Biochemist: The target is an NlpE C-terminal OB domain-containing protein from Pedobacter, possibly just one domain of it.

Target sequence: MNTYKKLFIAFFATIFLLYSCSDEKKVDEKSKPTIIKGLYSFGPEIKSFTDCIENKEYWVADSAKTLELAYNNLGFEKPYTPVYIEAECHFVKSDTSINADYDSTMVVTKLIKISKEIPEGPCSQ

Starting minibinder, 66 residues: SLDAMIARLEAEYEQVKYEYKNNPNSSKLWTDLVYLRPLLRYVRRKRRRSGGGGEEDEAEAAAILA

In silico complex, binder last:
């Protein structure tokens, strides 16, 4: 009987349990579309979203440029002026080569609402 | 300079953050924080790229901050 292999399996099982305490993989739980509400900020080099509930900041991936066009049509004088949005999206771990400043990226799949009027108190209603 | 702009924005961010902690129901203060965050990231990126001091980068950032 090969005692060496039993120790190997037990060692791997122990390491696996330690990895179970990591929450990194839970960030990718949003494989299906999710509707989220928050403030979108757009300007040179930075595309940012802050959610109403957790006050968490995300990089915005908007490959169809739907948010960018809608934001520009609002005609703000200053970039990064926050606007209220509701969008379908999912979340992924940020690509550090592009947006190293952000841990998570909001991948926008559909813009539902964009408004200059920000609801009172972190996104009331 | 970009360093001076960053220091000014950081001071403003910390002041608004302090005020928000004392008044967490304020939507204005929350919105101000949401504005300042990407603005700070932008100017910090500009500094990293220019090595801390290109005139053209400073003028671009100054125009956005104005």
């Amino acid at each position: 009987m090969n005692t060496y292999k039993k120790l190997f399996i037990a060692f791997f099982a122990t390491i696996f349990l330690l990895y179970s305490c990591s929450d990194e993989k839970k960030v990718d739980e949003k494989s299906k579309p999710t509707i989220i509400k928050g403030l979108y900020s757009f300007g040179p080099e930075i595309k940012s979203f802050t959610d109403c509930i957790e006050n968490k900041e995300y990089w915005v991936a908007d490959s169809a440029k739907t948010l960018e066009l809608a934001y520009n049509n609002l005609g703000f004088e200053k970039p990064y002026t926050p606007v209220y949005i509701e969008a379908e999206c999912h979340f992924v771990k940020s690509d550090t080569s592009i947006n190293a400043d952000y841990d998570s990226t909001m991948v926008v799949t559909k813009l539902i609402k964009i408004s200059k009027e920000i609801p009172e108190g972190p996104c009331s209603q | 300079s970009l360093d001076a702009m960053i220091a000014r924005l950081e001071a403003e961010y910390e002041q608004v953050k302090y005020e928000y902690k004392n008044n967490p129901n304020s939507s204005k203060l929350w919105t101000d924080l949401v504005y300042l965050r990407p603005l700070l990231r932008y100017v910090r990126r500009k500094r990293r790229r220019s090595g801390g001091g290109g005139e053209e980068d400073e003028a671009e950032a100054a125009a956005i901050l104005a």

What is the site like?

Structural biologist: It spans several strands and their surrounding loops, with nonpolar residues such as the target's L39, Y80 and P82 and acidic ones such as E45, E57 and D101. The binder lays its second helix across it. All structures and binding effects here are computed, and none has been checked by experiment.

Biochemist: Taking the starting design as the baseline, what does S50→T do?

Structural biologist: Computed binding stays about level. Neither serine nor threonine makes lasting contact with the target from this spot on the second helix, and the baseline stays.

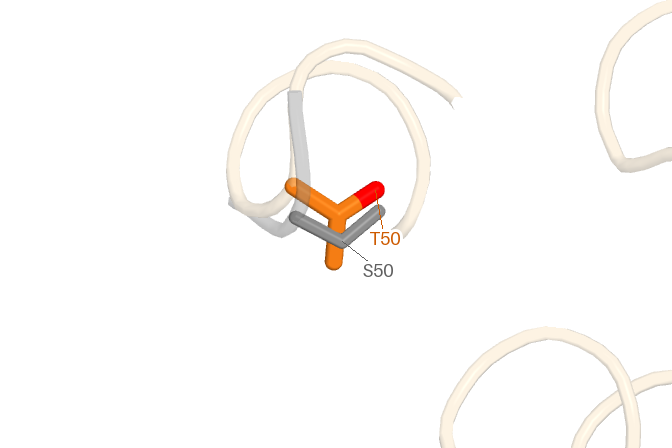
S50→T, with no target residue near enough to draw; close-ups show old side chains in gray, new ones in orange and target residues in blue. These views use one predicted model apiece and draw its polar contacts as dashes; some don't hold up in repeat predictions, and the text doesn't count them.

Biochemist: What about S27→G/V34→D/I64→M?

Structural biologist: Computed binding goes down sharply. The binder's V34 sits against the target's L39, T50 and P82. Aspartate hydrogen-bonds to T50, but puts a charge among nonpolar groups, which is probably costly. Glycine also gives up contact with the target's E120, while methionine keeps isoleucine's contacts.

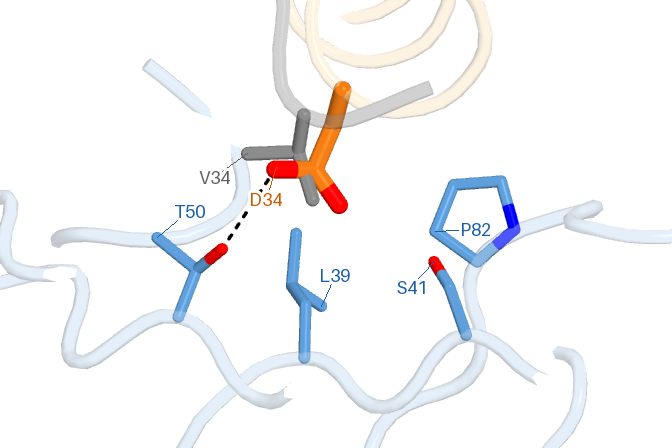
V34→D with the target's L39, S41, T50 and P82.

Biochemist: And R37→K/Y42→H, both in the second helix?

Structural biologist: That pair is predicted to strengthen binding, and it becomes the baseline. Lysine trades arginine's hydrogen bond to the target's N55 for a salt bridge with E57. Histidine keeps tyrosine's contacts with the target's P44, E45 and Y80 and adds a hydrogen bond to Y80. Either substitution could be responsible.

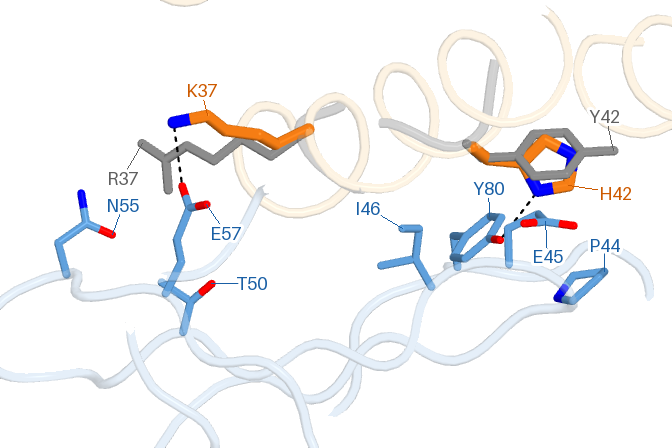
Y42→H and R37→K with target residues including P44, E45, N55, E57 and Y80.

Biochemist: How does W30→F/P38→A/K46→L fare?

Structural biologist: Computed binding goes up, so this mutant is the new baseline. Phenylalanine loses tryptophan's hydrogen bond to the target's N55, but still lies against L39, C52 and P122 and now reaches T50. Alanine keeps contact with the target's Y80 and may suit the helix better than proline. Leucine gives up a salt bridge to the target's E45, so the gain comes despite lost polar bonds, though no single substitution can claim it.

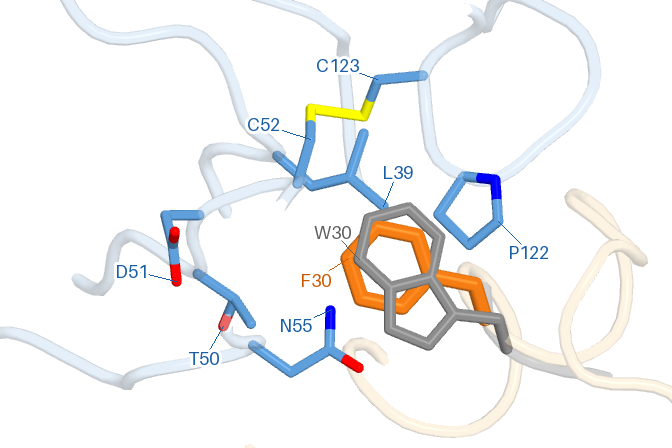
W30→F with target residues including L39, T50, C52, N55 and P122.

Biochemist: What if the charge is reversed with K37→E?

Structural biologist: Predicted binding hardly moves, and the baseline stands. The salt bridge to the target's E57 gives way to two neighboring negative charges. That bridge apparently matters little, which hints that histidine contributed to the earlier paired gain.

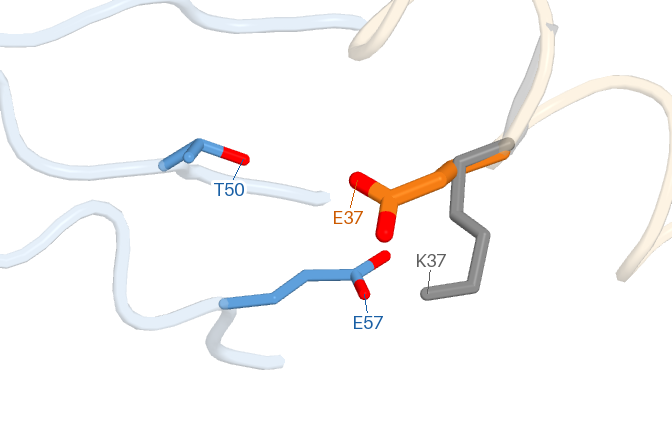
K37→E with the target's T50 and E57.

Biochemist: What happens with Y35→H/A38→V/A66→V?

Structural biologist: It is predicted to weaken binding. The binder's Y35 covers the target's Y80, T81 and P82, and the smaller histidine loses T81. Valine at 38 reaches the target's S41 and I46 but may crowd the helix, since the binder's H42 and R45 lose contacts. The last residue also drops its backbone hydrogen bond to the target's K78.

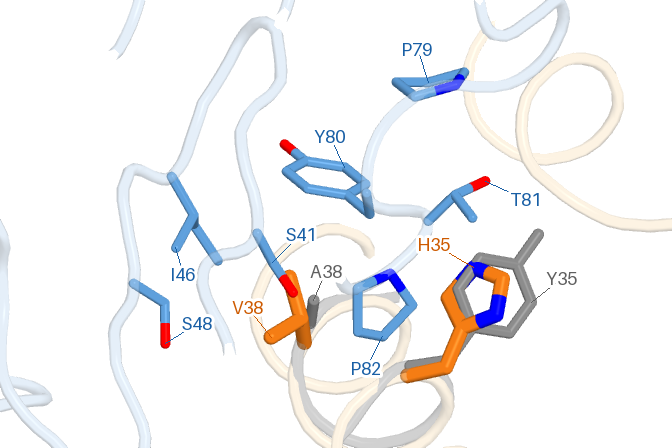
Y35→H and A38→V with target residues including S41, I46, Y80, T81 and P82.

Biochemist: And D3→S/E19→M/I64→V, in the first and third helices?

Structural biologist: Computed binding is essentially unchanged. Binder positions 3 and 19 stay clear of the target, and valine rests on the target's Y80, which isoleucine only grazes. We keep the baseline.

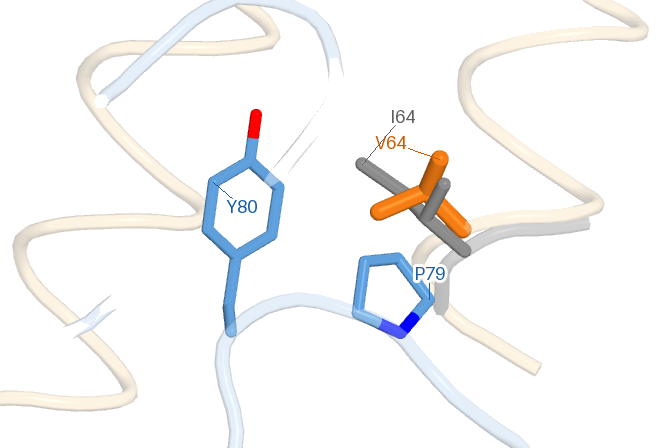
I64→V with the target's P79 and Y80.

Biochemist: Does T31→K make a difference?

Structural biologist: Very little to predicted binding, so it isn't kept. Lysine touches the target's P82 and I118 just as threonine does, perhaps using its hydrocarbon stem while its charge stays in water.

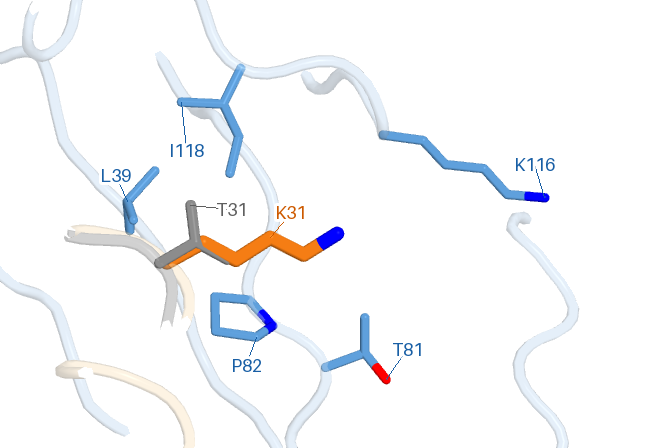
T31→K with target residues including P82 and I118.

Biochemist: What about H42→Q/R45→N?

Structural biologist: Computed binding goes down. Glutamine still hydrogen-bonds to the target's Y80 but loses P44. Arginine at 45 lies along the target's I46 and forms a salt bridge with D101, whereas the short, neutral asparagine only hydrogen-bonds to E45. Lost reach and charge are a plausible cause, though both substitutions may contribute.

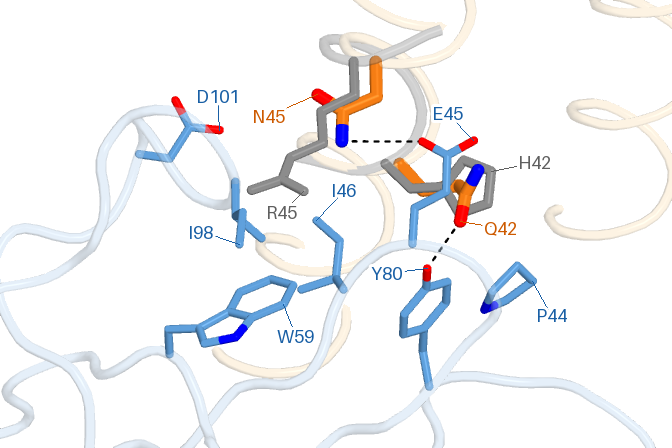
H42→Q and R45→N with target residues including P44, E45, I46, Y80 and D101.

Biochemist: And F30→E/R45→I?

Structural biologist: This mutant is predicted to weaken binding. Glutamate keeps the target's L39 and C52 but loses T50, N55 and P122, and brings charge to a largely nonpolar patch. Isoleucine touches the target's E45 but cannot replace arginine's salt bridge with D101. Either change could account for the drop.

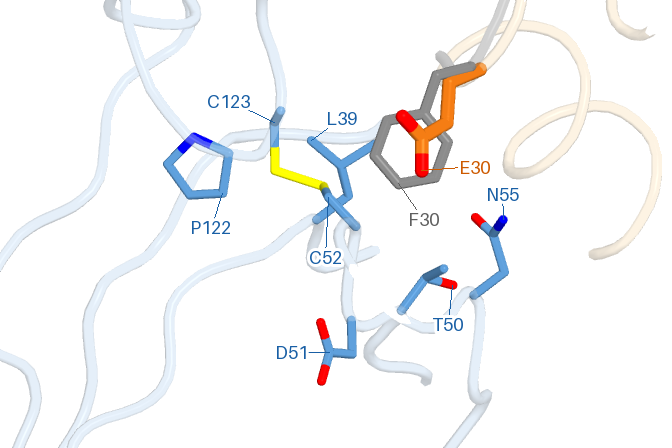
F30→E with target residues including L39, T50, C52, N55 and P122.

Biochemist: How about V34→L/L39→E?

Structural biologist: Computed binding goes down. Binder position 39 only brushes the target's Y80 before and after, so I suspect position 34. Leucine there loses the target's P82, and the binder's F30 comes away from T50 and C52. Leucine is nonpolar like valine, but its longer shape may fit poorly.

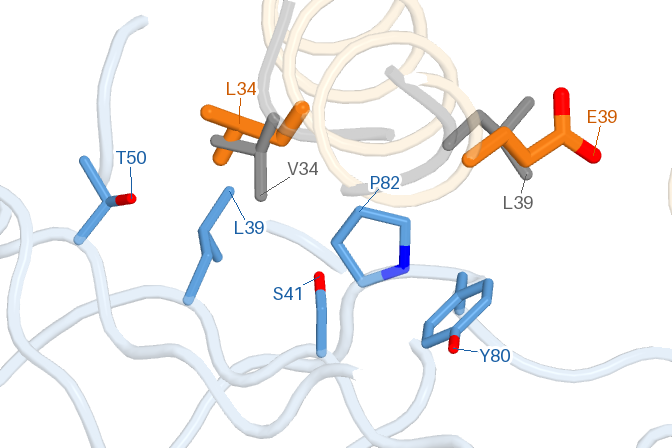
V34→L and L39→E with the target's L39, S41, T50, Y80 and P82.

Biochemist: What does Y20→V/A66→N do?

Structural biologist: It leaves computed binding about where it is, and the baseline holds. Valine in the first helix loses tyrosine's contact with the target's P122, which seems dispensable. The hydrogen bond to the target's K78 survives, as it uses the binder's backbone.

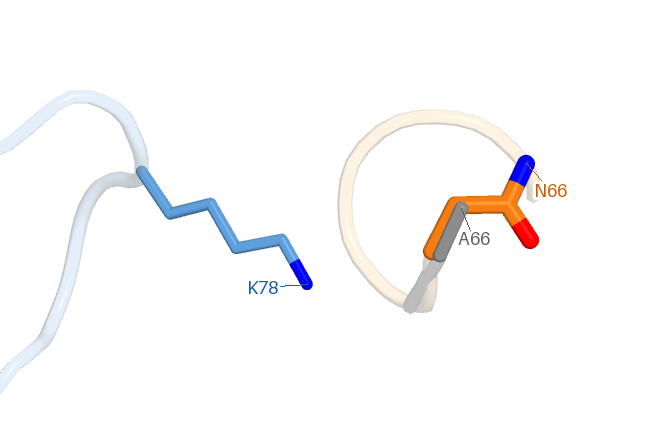
A66→N with the target's K78.

Biochemist: And D57→A, in the binder's third helix?

Structural biologist: Computed binding goes up, and this becomes the baseline. Neither residue has steady contact with the target, so direct contacts don't explain it. Elsewhere, the binder's R41 gains a salt bridge with the target's D101, and F30 reaches C123. Removing negative charge may help against an acidic site, or alanine may steady the helix, but both are inferences.

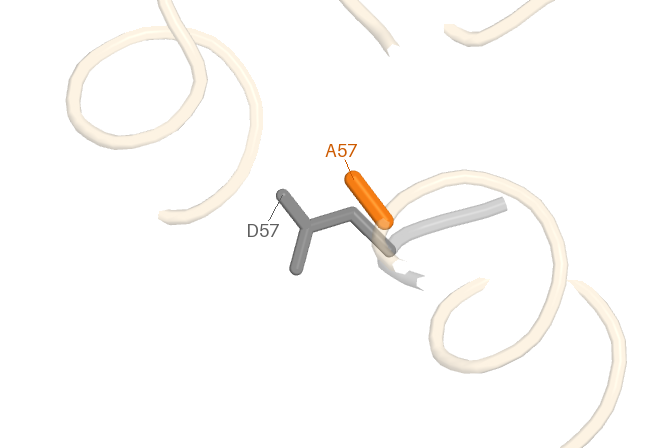
D57→A, with no target residue near enough to draw.

Biochemist: What about L39→K on the binder?

Structural biologist: There is no appreciable change in predicted binding, so the baseline remains. Lysine, like leucine, only skims the target's Y80. This position appears to tolerate a charge, which fits suspecting position 34 in the earlier pair.

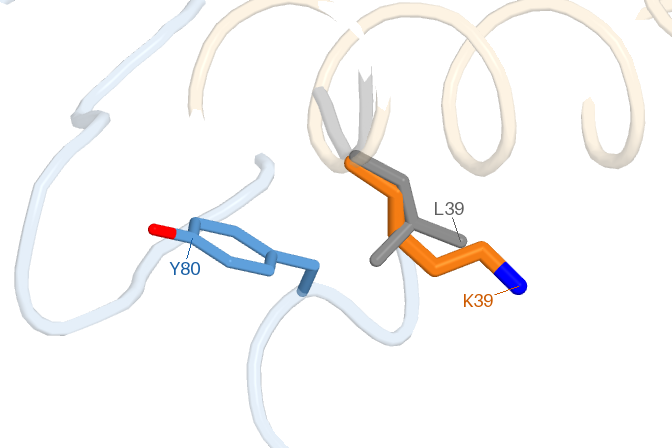
L39→K with the target's Y80.

Biochemist: How does F30→L/A38→E come out?

Structural biologist: The pair is predicted to weaken binding. Of the broad target patch under phenylalanine, leucine retains only L39. Glutamate at 38 hydrogen-bonds to the target's S41, S48 and Y102, yet the mutant still falls behind. Losing the ring, or burying a charge in place of a small alanine, may outweigh those bonds.

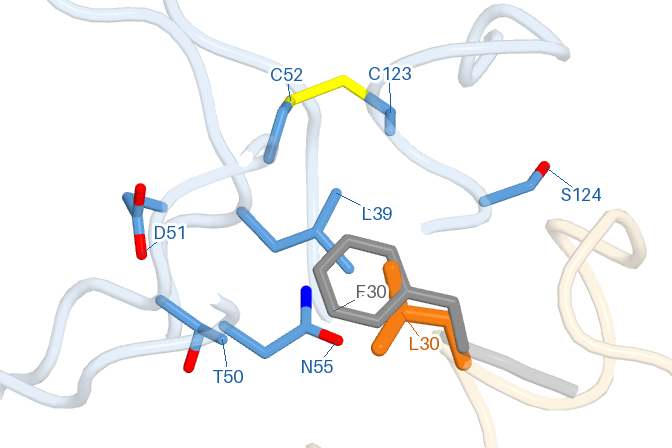
F30→L with target residues including L39, T50, C52, N55 and C123.

Biochemist: And P24→F/V34→Y?

Structural biologist: Computed binding goes down by a wide margin. Loop position 24 stays on the fringe of the target's P122. Tyrosine at 34 keeps valine's contacts, pushes on to the target's Y40, S41, S48 and F49, and hydrogen-bonds to the serines. Meanwhile the binder's Y20, F30 and R41 lose contacts, suggesting that the bulky ring unseats the helix. Replacing proline could also disturb the loop.

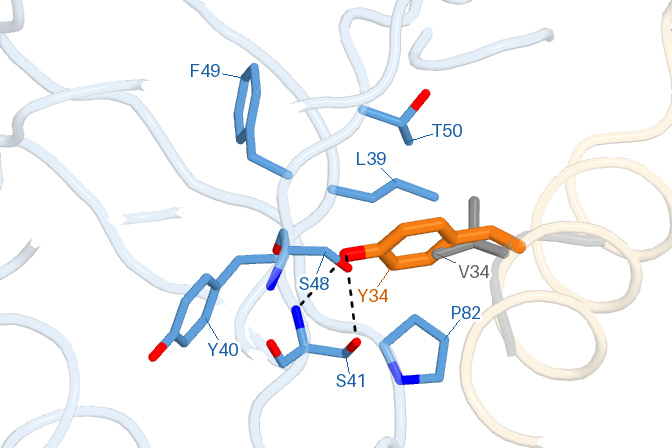
V34→Y with the target's L39, Y40, S41, S48, F49, T50 and P82.

Biochemist: What happens with R41→K/I64→R/L65→K?

Structural biologist: Those substitutions are predicted to weaken binding. The binder's R41 bridges the target's E57 and D101 and hydrogen-bonds to Y102 and the D101 backbone. Lysine keeps the E57 salt bridge but loses the other polar bonds, probably because it lacks arginine's broad, branched tip. The new charges at 64 and 65 make no firm contact, and the binder's A66 lets go of the target's K78, so they may share the blame.

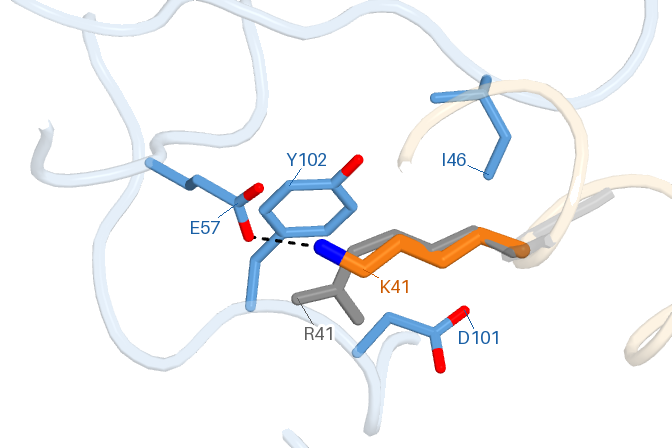
R41→K with the target's I46, E57, D101 and Y102.

Biochemist: And V34→L/I64→W?

Structural biologist: Computed binding goes down steeply. Leucine again loses the target's P82, and the binder's F30 and R41 shed contacts. Tryptophan settles against the target's P44 and P79 without rescuing the mutant, and its bulk may add to the cost.

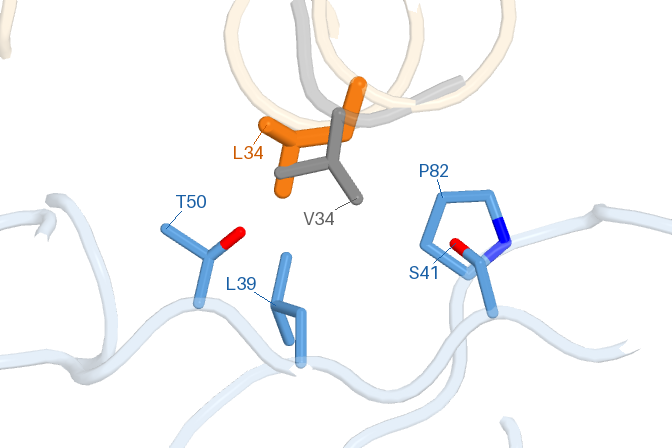
V34→L with the target's L39, S41, T50 and P82.

Biochemist: Which design is best overall?

Structural biologist: The one carrying W30→F/R37→K/P38→A/Y42→H/K46→L/D57→A. Its predicted binding is far stronger than the starting design's, and the interface is modeled with confidence.

Final sequence: SLDAMIARLEAEYEQVKYEYKNNPNSSKLFTDLVYLKALLRHVRRLRRRSGGGGEEAEAEAAAILA

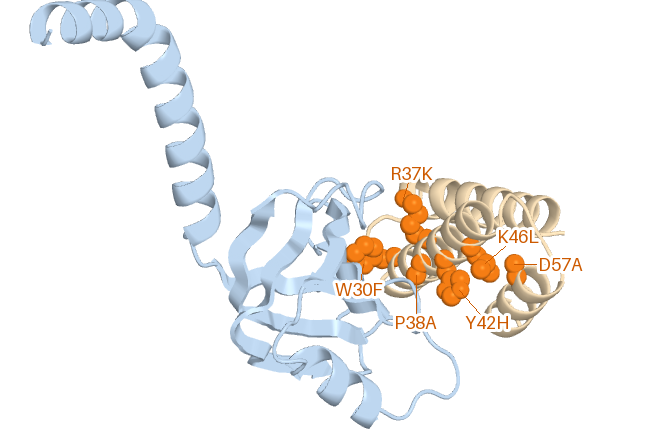
The final complex, with the target pale blue, the binder pale orange and side chains that differ from the start as orange spheres.

Biochemist: So what does this target want from a binder?

Structural biologist: The predictions favor a helix that is nonpolar along one stretch and positively charged along the next. The nonpolar stretch has phenylalanine at binder position 30 over the target's L39, C52 and P122, a compact valine at 34 against L39, T50 and P82, and tyrosine at 35 along Y80 to P82. A small alanine at 38 and a hydrogen-bonding histidine at 42 face the target's Y80. Arginines at 41 and 45 then reach the acidic patch formed by the target's E45, E57 and D101. Most of these preferences are inferred from combined substitutions; only alanine over aspartate at binder position 57 gives a gain in isolation.

Binder positions 31, 37, 39 and 50 tolerate the changes tried. The predictions argue against extra bulk or charge at 34 and 38, losing the aromatic ring at 30, and replacing the arginines at 41 or 45, even when the substitute makes new contacts of its own.